Mutations in a nanobody directed against a Pedobacter 2'-5' RNA ligase

The target was a 2'-5' RNA ligase from Pedobacter, with the sequence: MEDLYFIAIIPPVGLRERIDEIRKEVSLDHGVYSALKPPVHITLAAPFKLKPAMEQQLIQKLKSLCNFDPFIQKLEDFDGFPEHTVFIKALKNTGISALYKNLKAALKPYTEGSKNPINPHITIAYRDAKEAYPKIMEQYQNRRFREEFLTDHFTLLKHDGKRWNIHSEYYAQPAASQLEMSL

The starting binder was a 123-residue nanobody: QVQLQESGGGLVQPGGSLRLSCAASGFSISIHDIGWVRQAPGEGREWVSAIGVKNWYAYYADSVKGRFTIARDNVKNTLYLLMDSLKSDDTAVYYCARPNPKFGLSLKKQDYWGQGTQVTVSS

In silico complex, binder last:
């Protein structure tokens, strides 16, 4: 028996609340629900399966990736993947690209990973949104959304059979950033 | 009453150095995220550097990495920005700011600002 995981950036709570209001608006206006199931997130590694005995090995591997620099992640407006995914754009930057690359390399023993470069985004409608996609895009494609947040951790999520739950969080600890300097 | 008072700005030649200070009162900088935001003429504000309390990070904008150092003195309740190898592009008003922890370093949701100190890099 295998457990199901994915790895993501989880925005600060105030921003998650705002984006969740948008997800609920989409759900109310268009009758779509799939995007509401996970917390608000930017995916770094798509869902993968792992035997329970290997979970501790995975956790130790993820801890070894905590030496990244925190970075500001900008969110800018809406876009879509034809024919069934609508999302808030997350602007690509050197911080998220490096984190994604390092995660993909570290996860190679556990999952095959995507061959594509990261295209960061926060999904607001997908899977059950194929029929509503043109109307959702009409509502959102010209709507302005401008937010930003500090990315100082990434998150392992685990599925319990019903919901995605935050399992563990991995905070940035670059070697030089921990020094207190008195002058 | 929470207050932030910046000082240490001035006119400096390219390649020069400055130290900015932010004296904080009404709260302890040891328990809040705090940092520096700058605004150049005719431009929007941008985070330059910030120091966090939860995981003891120091954030730096790419344009200042390796040249600027953020530091705090918890005894004096003072935040510093040590600026080396200054360039004309660093000319701006520099603000000390305490962000709202629910939003991280969002420029839209900062709790408190200082009045700012002018840094001018010109030959």
């Amino acid at each position: 028996m295998e457990d199901l995981y994915f790895i993501a950036i989880i925005p600060p709570v105030g921003l998650r609340e705002r984006i969740d209001e948008i997800r609920k608006e989409v759900s109310l206006d268009h009758g779509v629900y799939s995007a509401l199931k996970p917390p608000v997130h930017i995916t770094l590694a798509a869902p993968f399966k792992l035997k329970p005995a290997m979970e501790q090995q995975l956790i130790q591997k993820l801890k070894s990736l905590c030496n990244f620099d925190p970075f500001i992640q900008k969110l800018e407006d809406f876009d879509g993947f034809p024919e069934h995914t609508v999302f808030i754009k997350a602007l690509k930057n050197t911080g998220i690209s490096a984190l994604y690359k390092n995660l993909k390399a570290a996860l190679k023993p556990y999952t095959e990973g995507s061959k594509n470069p990261i295209n960061p985004h926060i999904t607001i409608a997908y899977r059950d949104a194929k029929e509503a996609y043109p109307k959702i895009m009409e509502q959102y494609q010209n709507r302005r959304f401008r937010e930003e947040f500090l990315t100082d951790h990434f998150t392992l999520l685990k599925h319990d059979g019903k919901r995605w739950n935050i399992h563990s969080e991995y905070y940035a600890q670059p070697a030089a950033s921990q020094l207190e300097m008195s002058l | 009453q929470v207050q932030l008072q910046e000082s240490g700005g001035g006119l400096v030649q390219p390649g020069g150095s400055l130290r900015l200070s932010c004296a904080a009162s009404g709260f302890s900088i040891s328990i809040h995220d705090i940092g520096w935001v700058r605004q150049a003429p005719g431009e929007g504000r941008e985070w330059v550097s910030a120091i966090g309390v939860k995981n003891w990070y120091a954030y730096y904008a790419d344009s200042v990495k390796g040249r600027f150092t953020i530091a705090r003195d918890n005894v004096k309740n003072t935040l510093y920005l040590l600026m080396d190898s200054l360039k004309s592009d660093d000319t701006a008003v520099y603000y000390c700011a305490r962000p709202n922890p629910k939003f991280g370093l969002s420029l839209k949701k900062q709790d408190y600002w200082g009045q700012g100190t002018q840094v001018t890099v010109s030959s």

The site comprised a target helix bearing V13, G14, L15, E17 and R18, strands bearing F71, I72, E147 to L150 and Y171, and loop residues including P70 and the C-terminal tail. The binder's CDR3 met the helix and the E147 to L150 strand, its CDR2 lay against P70 to I72, L150 and Y171, and its framework touched the tail. All structures and binding outcomes were computational predictions, and none was measured experimentally. Numbering ran sequentially along each chain, without an antibody scheme. Each design was made from the running best, initially the starting binder.

Design 1. Modeling suggested that, upon mutation of L to N at position 107, the binder lost much of its affinity. This CDR3 leucine had rested against target E148, and a small polar amide may have been a poor substitute for its nonpolar surface. The variant could not be placed reliably, so its contacts were unknown, and the starting binder was kept.

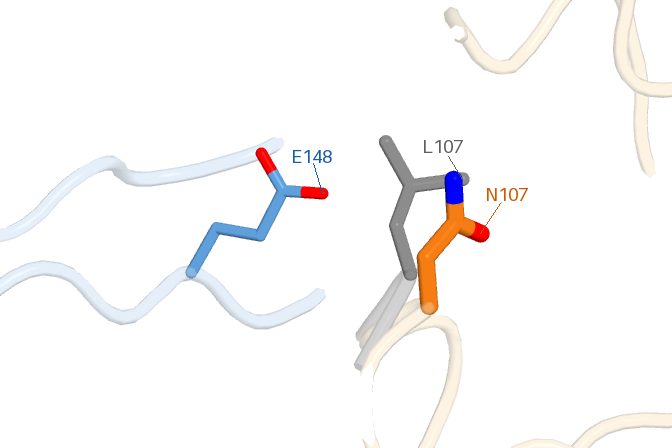
L to N at position 107 beside target E148, with the variant laid onto the earlier pose, the old side chain in gray, the new in orange and the target in blue. Here and below, any dashes link polar atoms that lie close in one sampled model; only those that persist from model to model count as bonds in the text.

Design 2. N to F at position 55, A to Y at position 58 and K to I at position 102 were tried together; predicted binding dropped sharply. In CDR2, N55 had touched target Y171, while A58 had no consistent partner. In CDR3, K102 had lain against target V13 and G14 and formed a salt bridge with E17, which isoleucine could not supply. No dependable pose emerged, and the three mutations were discarded with their separate effects unresolved.

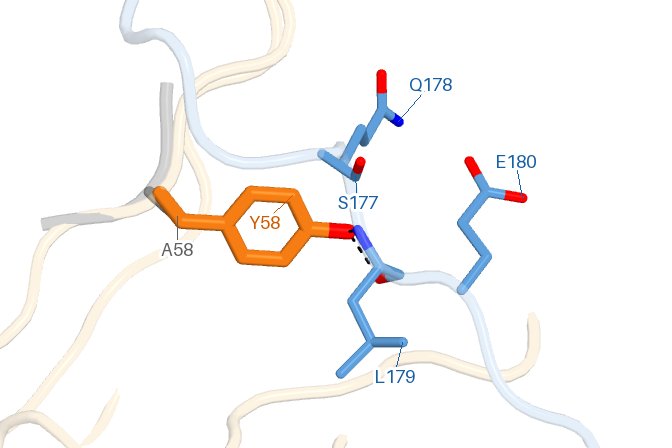
A to Y at position 58, with target S177, Q178, L179 and E180.

Design 3. The variant with K to R at position 102 and K to S at position 108 was predicted to bind more tightly than the running best. Binder R102 kept the salt bridge to target E17 and the backbone hydrogen bond to G14, and added another to V13. Also in CDR3, S108 hydrogen-bonded to target E147, replacing the lysine's salt bridge to that residue and its bond to the R146 backbone. Either mutation could have supplied the gain, and both were carried forward.

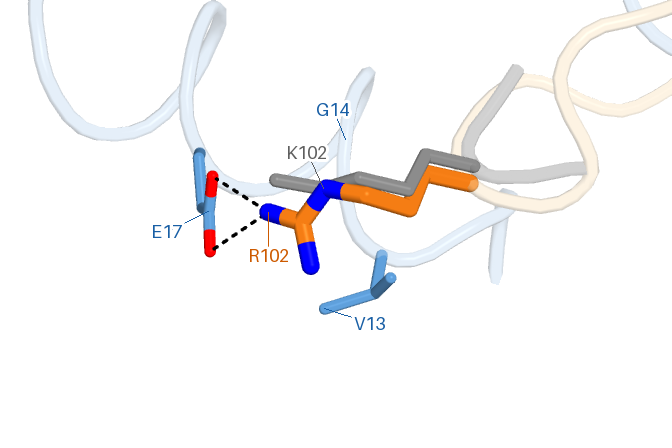
K to R at position 102, with target V13, G14 and E17.

Design 4. A variant with N to I at position 55 and K to E at position 109 showed essentially no change in computed affinity. In CDR3, E109 turned a like-charge encounter with target R18 into a salt bridge. However, binder I55 left target Y171 and only grazed Q178, while binder K54 lost its contacts with Y171 and binder K76 its contact with L183. These effects may have cancelled, and neither mutation was kept.

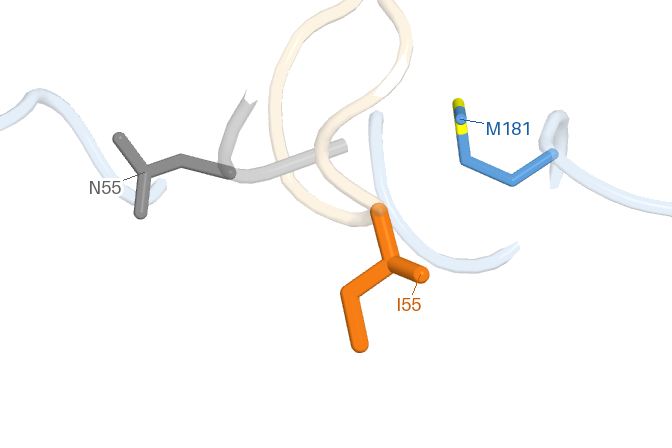
N to I at position 55, with target M181 and the old binder laid onto the new pose.

Design 5. Relative to the running best, N to R at position 55 with S to I at position 106 seemed, in the model, to strongly disfavor complex formation. Binder R55 stayed on target Y171 and formed a salt bridge with D152. In CDR3, I106 exchanged the serine's hydrogen bond to target E147 for contacts with L15, E148 and F149. Elsewhere, binder Y59, N74 and K76 lost contacts, although I51 gained one. The branched side chain at 106 may have crowded the strand and shifted the binder, but it was not tested alone. The pair was dropped.

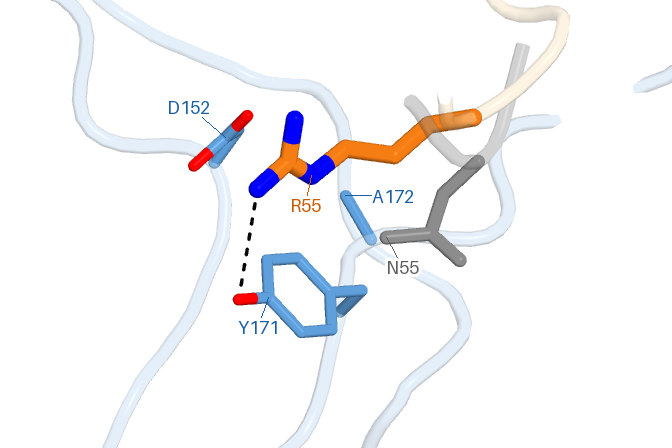
N to R at position 55, with target D152, Y171 and A172.

Design 6. When W was changed to N at position 56, predicted binding went down steeply. The CDR2 tryptophan had leaned on E180 in the target's tail, whereas the asparagine variant found no well-defined binding position. That one contact did not readily explain so large a loss. The running best was unchanged.

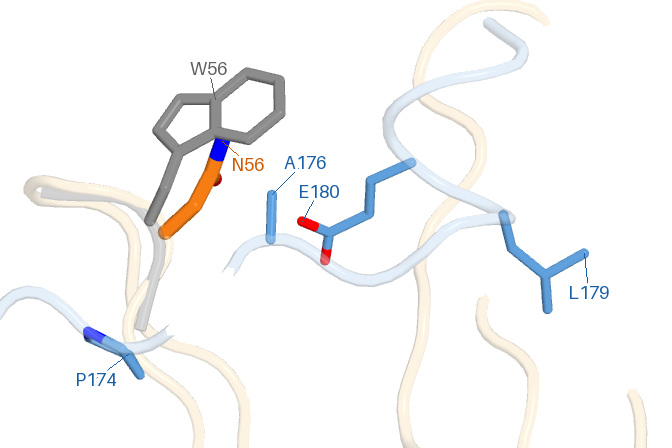
W to N at position 56, with target P174, A176, L179 and E180.

Design 7. Modeling suggested that, with Y to S at position 59 and L to W at position 105, the binder suffered a large loss of affinity. Y59 in CDR2 had covered target F71, I72 and L150, and L105 in CDR3 had shared the last two. Serine probably left this hydrophobic patch exposed, and tryptophan may have been too large for it, but there was no trustworthy pose in which to check either idea. Neither mutation was retained.

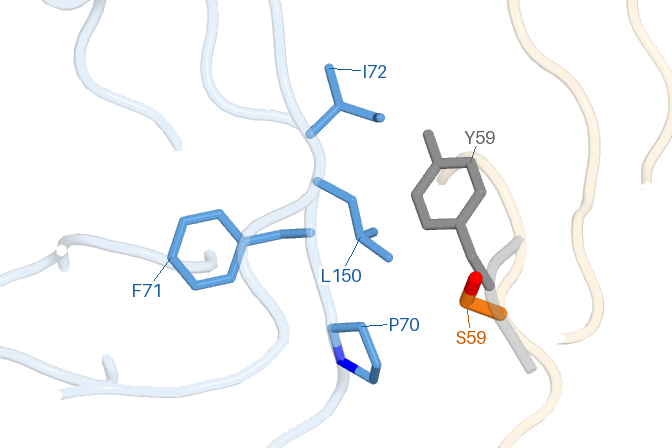
Y to S at position 59, with target P70, F71, I72 and L150 and the variant laid onto the earlier pose.

Design 8. N to Y at position 55 was tried; binding held about steady, according to the model. The tyrosine lay against target Y171 as the asparagine had, and framework N74 lost its hydrogen bond to target E180. The aromatic ring apparently offered no net advantage and was not adopted.

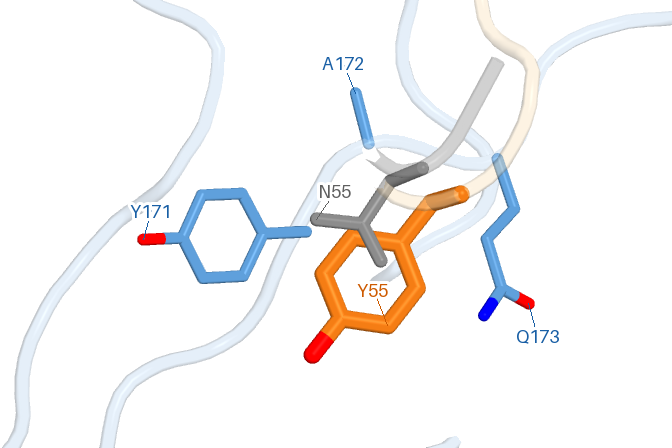
N to Y at position 55, with target Y171, A172 and Q173.

Design 9. With R to L at position 102 and L to Y at position 107, the complex was predicted to be far weaker than that of the running best. Leucine could not reproduce the arginine's salt bridge to target E17, and tyrosine put a larger, rigid ring where binder L107 had met target E148. Both were plausible causes, but the variant's placement was too uncertain to distinguish them. It was set aside.

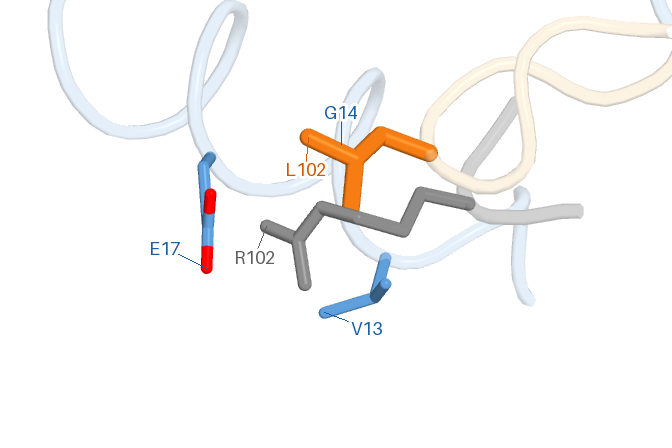
R to L at position 102, with target V13, G14 and E17.

Design 10. The variant with G to I at position 52 showed a gain in computed affinity. The CDR2 glycine had made no lasting contact, whereas isoleucine reached target L150, already bordered by binder Y59 and L105. Fuller burial of that leucine presumably outweighed the tail contacts lost by framework N74, K76 and Y80. This design became the running best.

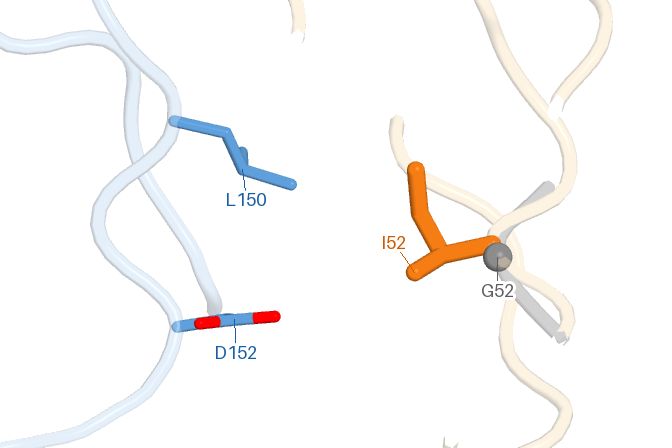
G to I at position 52, with target L150 and D152.

Design 11. Relative to the running best, N to R at position 55, Y to F at position 57 and S to L at position 106 were together predicted to disfavor binding heavily. Binder R55 gained a salt bridge to target D152 and a hydrogen bond to Y171. Lacking a hydroxyl, binder F57 lost the hydrogen bond to D152 but stayed on P70 and P174. Binder L106 pressed against target E147 and E148 in place of the serine's hydrogen bond, and backbone bonds from binder L107 to E148 and binder R72 to M181 disappeared. Bulk at 106 was again a suspect, and the set was rejected.

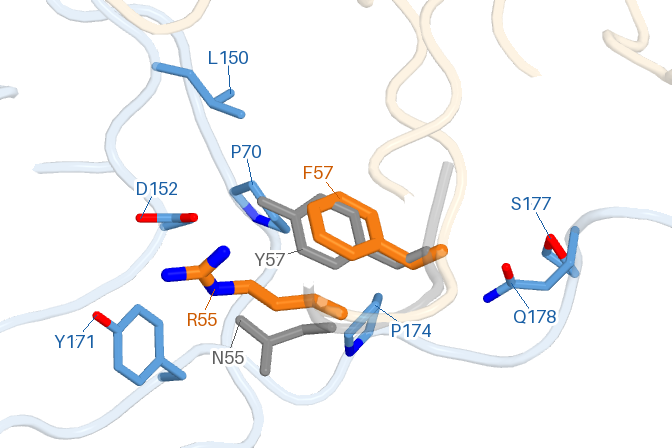
Y to F at position 57 and N to R at position 55, with target residues including P70, D152, Y171 and P174.

Design 12. When N was changed to R at position 55 alone, predicted binding went up. Arginine rested on target Y171 as asparagine had, and binder F103 lost contact with target R18, so the contacts did not explain the gain. Attraction to target D152 was possible, although no salt bridge appeared here. The mutation was carried forward, and its result suggested that the accompanying mutations had caused the losses in designs 5 and 11.

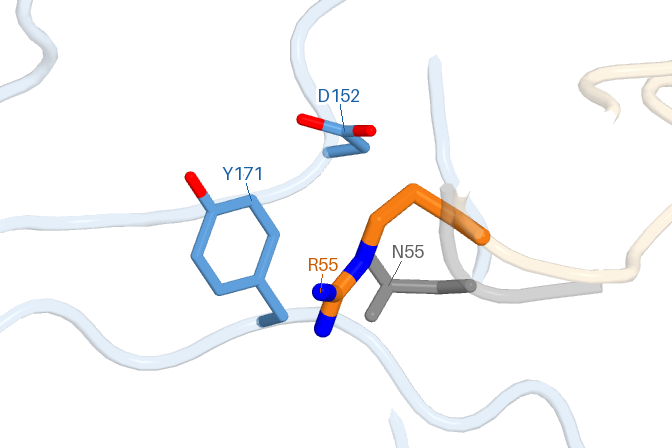
N to R at position 55, with target D152 and Y171.

Design 13. Modeling suggested that, with W to G at position 56, L to V at position 105 and Q to I at position 110, the binder gained affinity. Binder W56 by now only brushed the target's tail, as did its replacement, and neither residue at CDR3 position 110 engaged the target consistently. Binder V105 gave up target I72 but remained on L150 and formed a backbone hydrogen bond with it, perhaps because a shorter side chain let the loop approach. Framework W47 picked up target I72, binder F103 regained R18, and binder S106 traded its bond to E147 for contact with E148. No single mutation could be credited, and all three were kept.

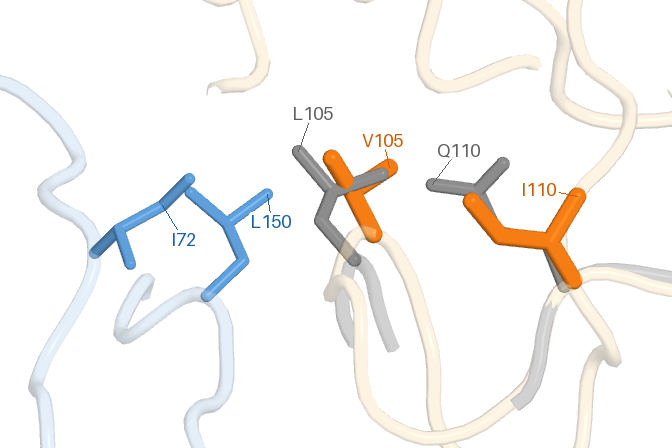
L to V at position 105 and Q to I at position 110, with target I72 and L150.

Design 14. Y to T at position 57 was tried; modeled binding stayed about level. Threonine kept contact with target P174 but lost P70 and the hydrogen bond to D152, and binder A58 and T69 lost contacts with the tail. Binder I52 and Y59 took up contact with target P70, which may have compensated. The running best retained its tyrosine.

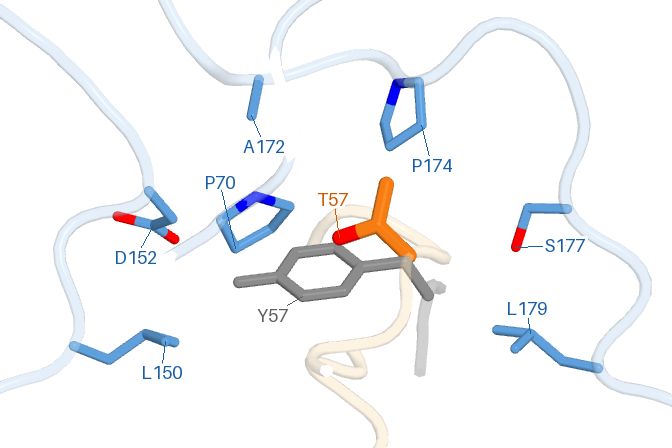
Y to T at position 57, with target residues including P70, D152 and P174.

Design 15. The variant with I to E at position 52 was predicted to bind less tightly than the running best. The mutation removed the nonpolar contact with target L150 and placed a negative charge near target D152. Lost packing and repulsion probably outweighed a new backbone hydrogen bond between binder S108 and target R18. Isoleucine was retained.

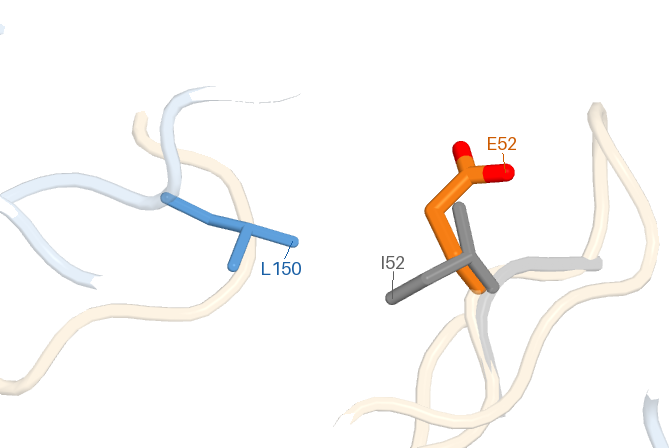
I to E at position 52, with target L150.

Design 16. A variant with R to V at position 55 and F to W at position 103 showed a loss in computed affinity. Valine still touched target Y171, and the CDR3 tryptophan kept target G14, L15 and R18 while also reaching E147. However, binder Y57 no longer packed against target D152, and binder S108 lost its hydrogen bond to the E148 backbone. Either the missing positive charge or the larger ring could have been responsible, and neither mutation was kept.

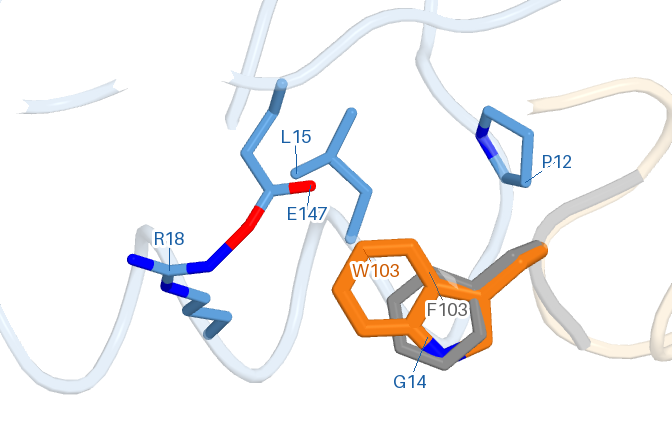
F to W at position 103, with target P12, G14, L15, R18 and E147.

Design 13 was the best overall, with a confidently modeled interface and predicted binding far better than that of the starting binder. It carried the new residues I52, R55, G56, R102, V105, S108 and I110, and its sequence was: QVQLQESGGGLVQPGGSLRLSCAASGFSISIHDIGWVRQAPGEGREWVSAIIVKRGYAYYADSVKGRFTIARDNVKNTLYLLMDSLKSDDTAVYYCARPNPRFGVSLSKIDYWGQGTQVTVSS

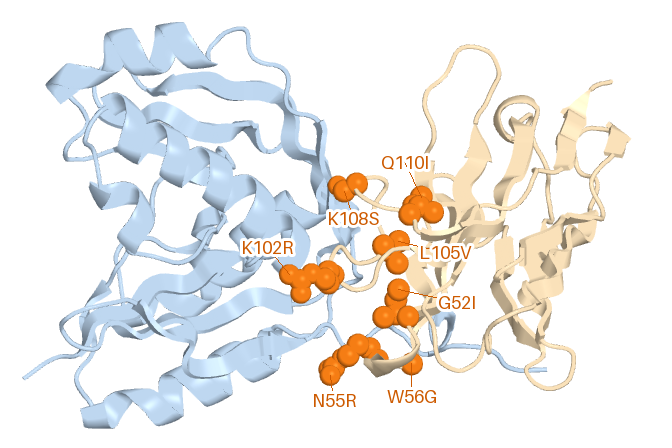
The whole final complex, with the target in pale blue, the binder in pale orange and the side chains that differ from the start as orange spheres.

Taken together, the predictions favored a binder that covered target I72 and L150 with nonpolar side chains, supplied by I52, Y59, V105 and framework W47. Near target Y171 and the acidic D152, they favored arginine at binder position 55, while position 57 accepted tyrosine or threonine. At the target helix, the preferred designs had arginine at 102 to pair with E17 and phenylalanine at 103 against G14, L15 and R18. Along target E147 and E148, they had small serines at 106 and 108 flanking a leucine at 107.

The clearest things to avoid, each tested alone, were glutamate at binder position 52 and asparagine at 56 or 107. On the weaker evidence of combined mutations, the predictions also disfavored an uncharged aliphatic residue at 102, a bulky one at 106, serine at 59, and tryptophan at 103 or 105.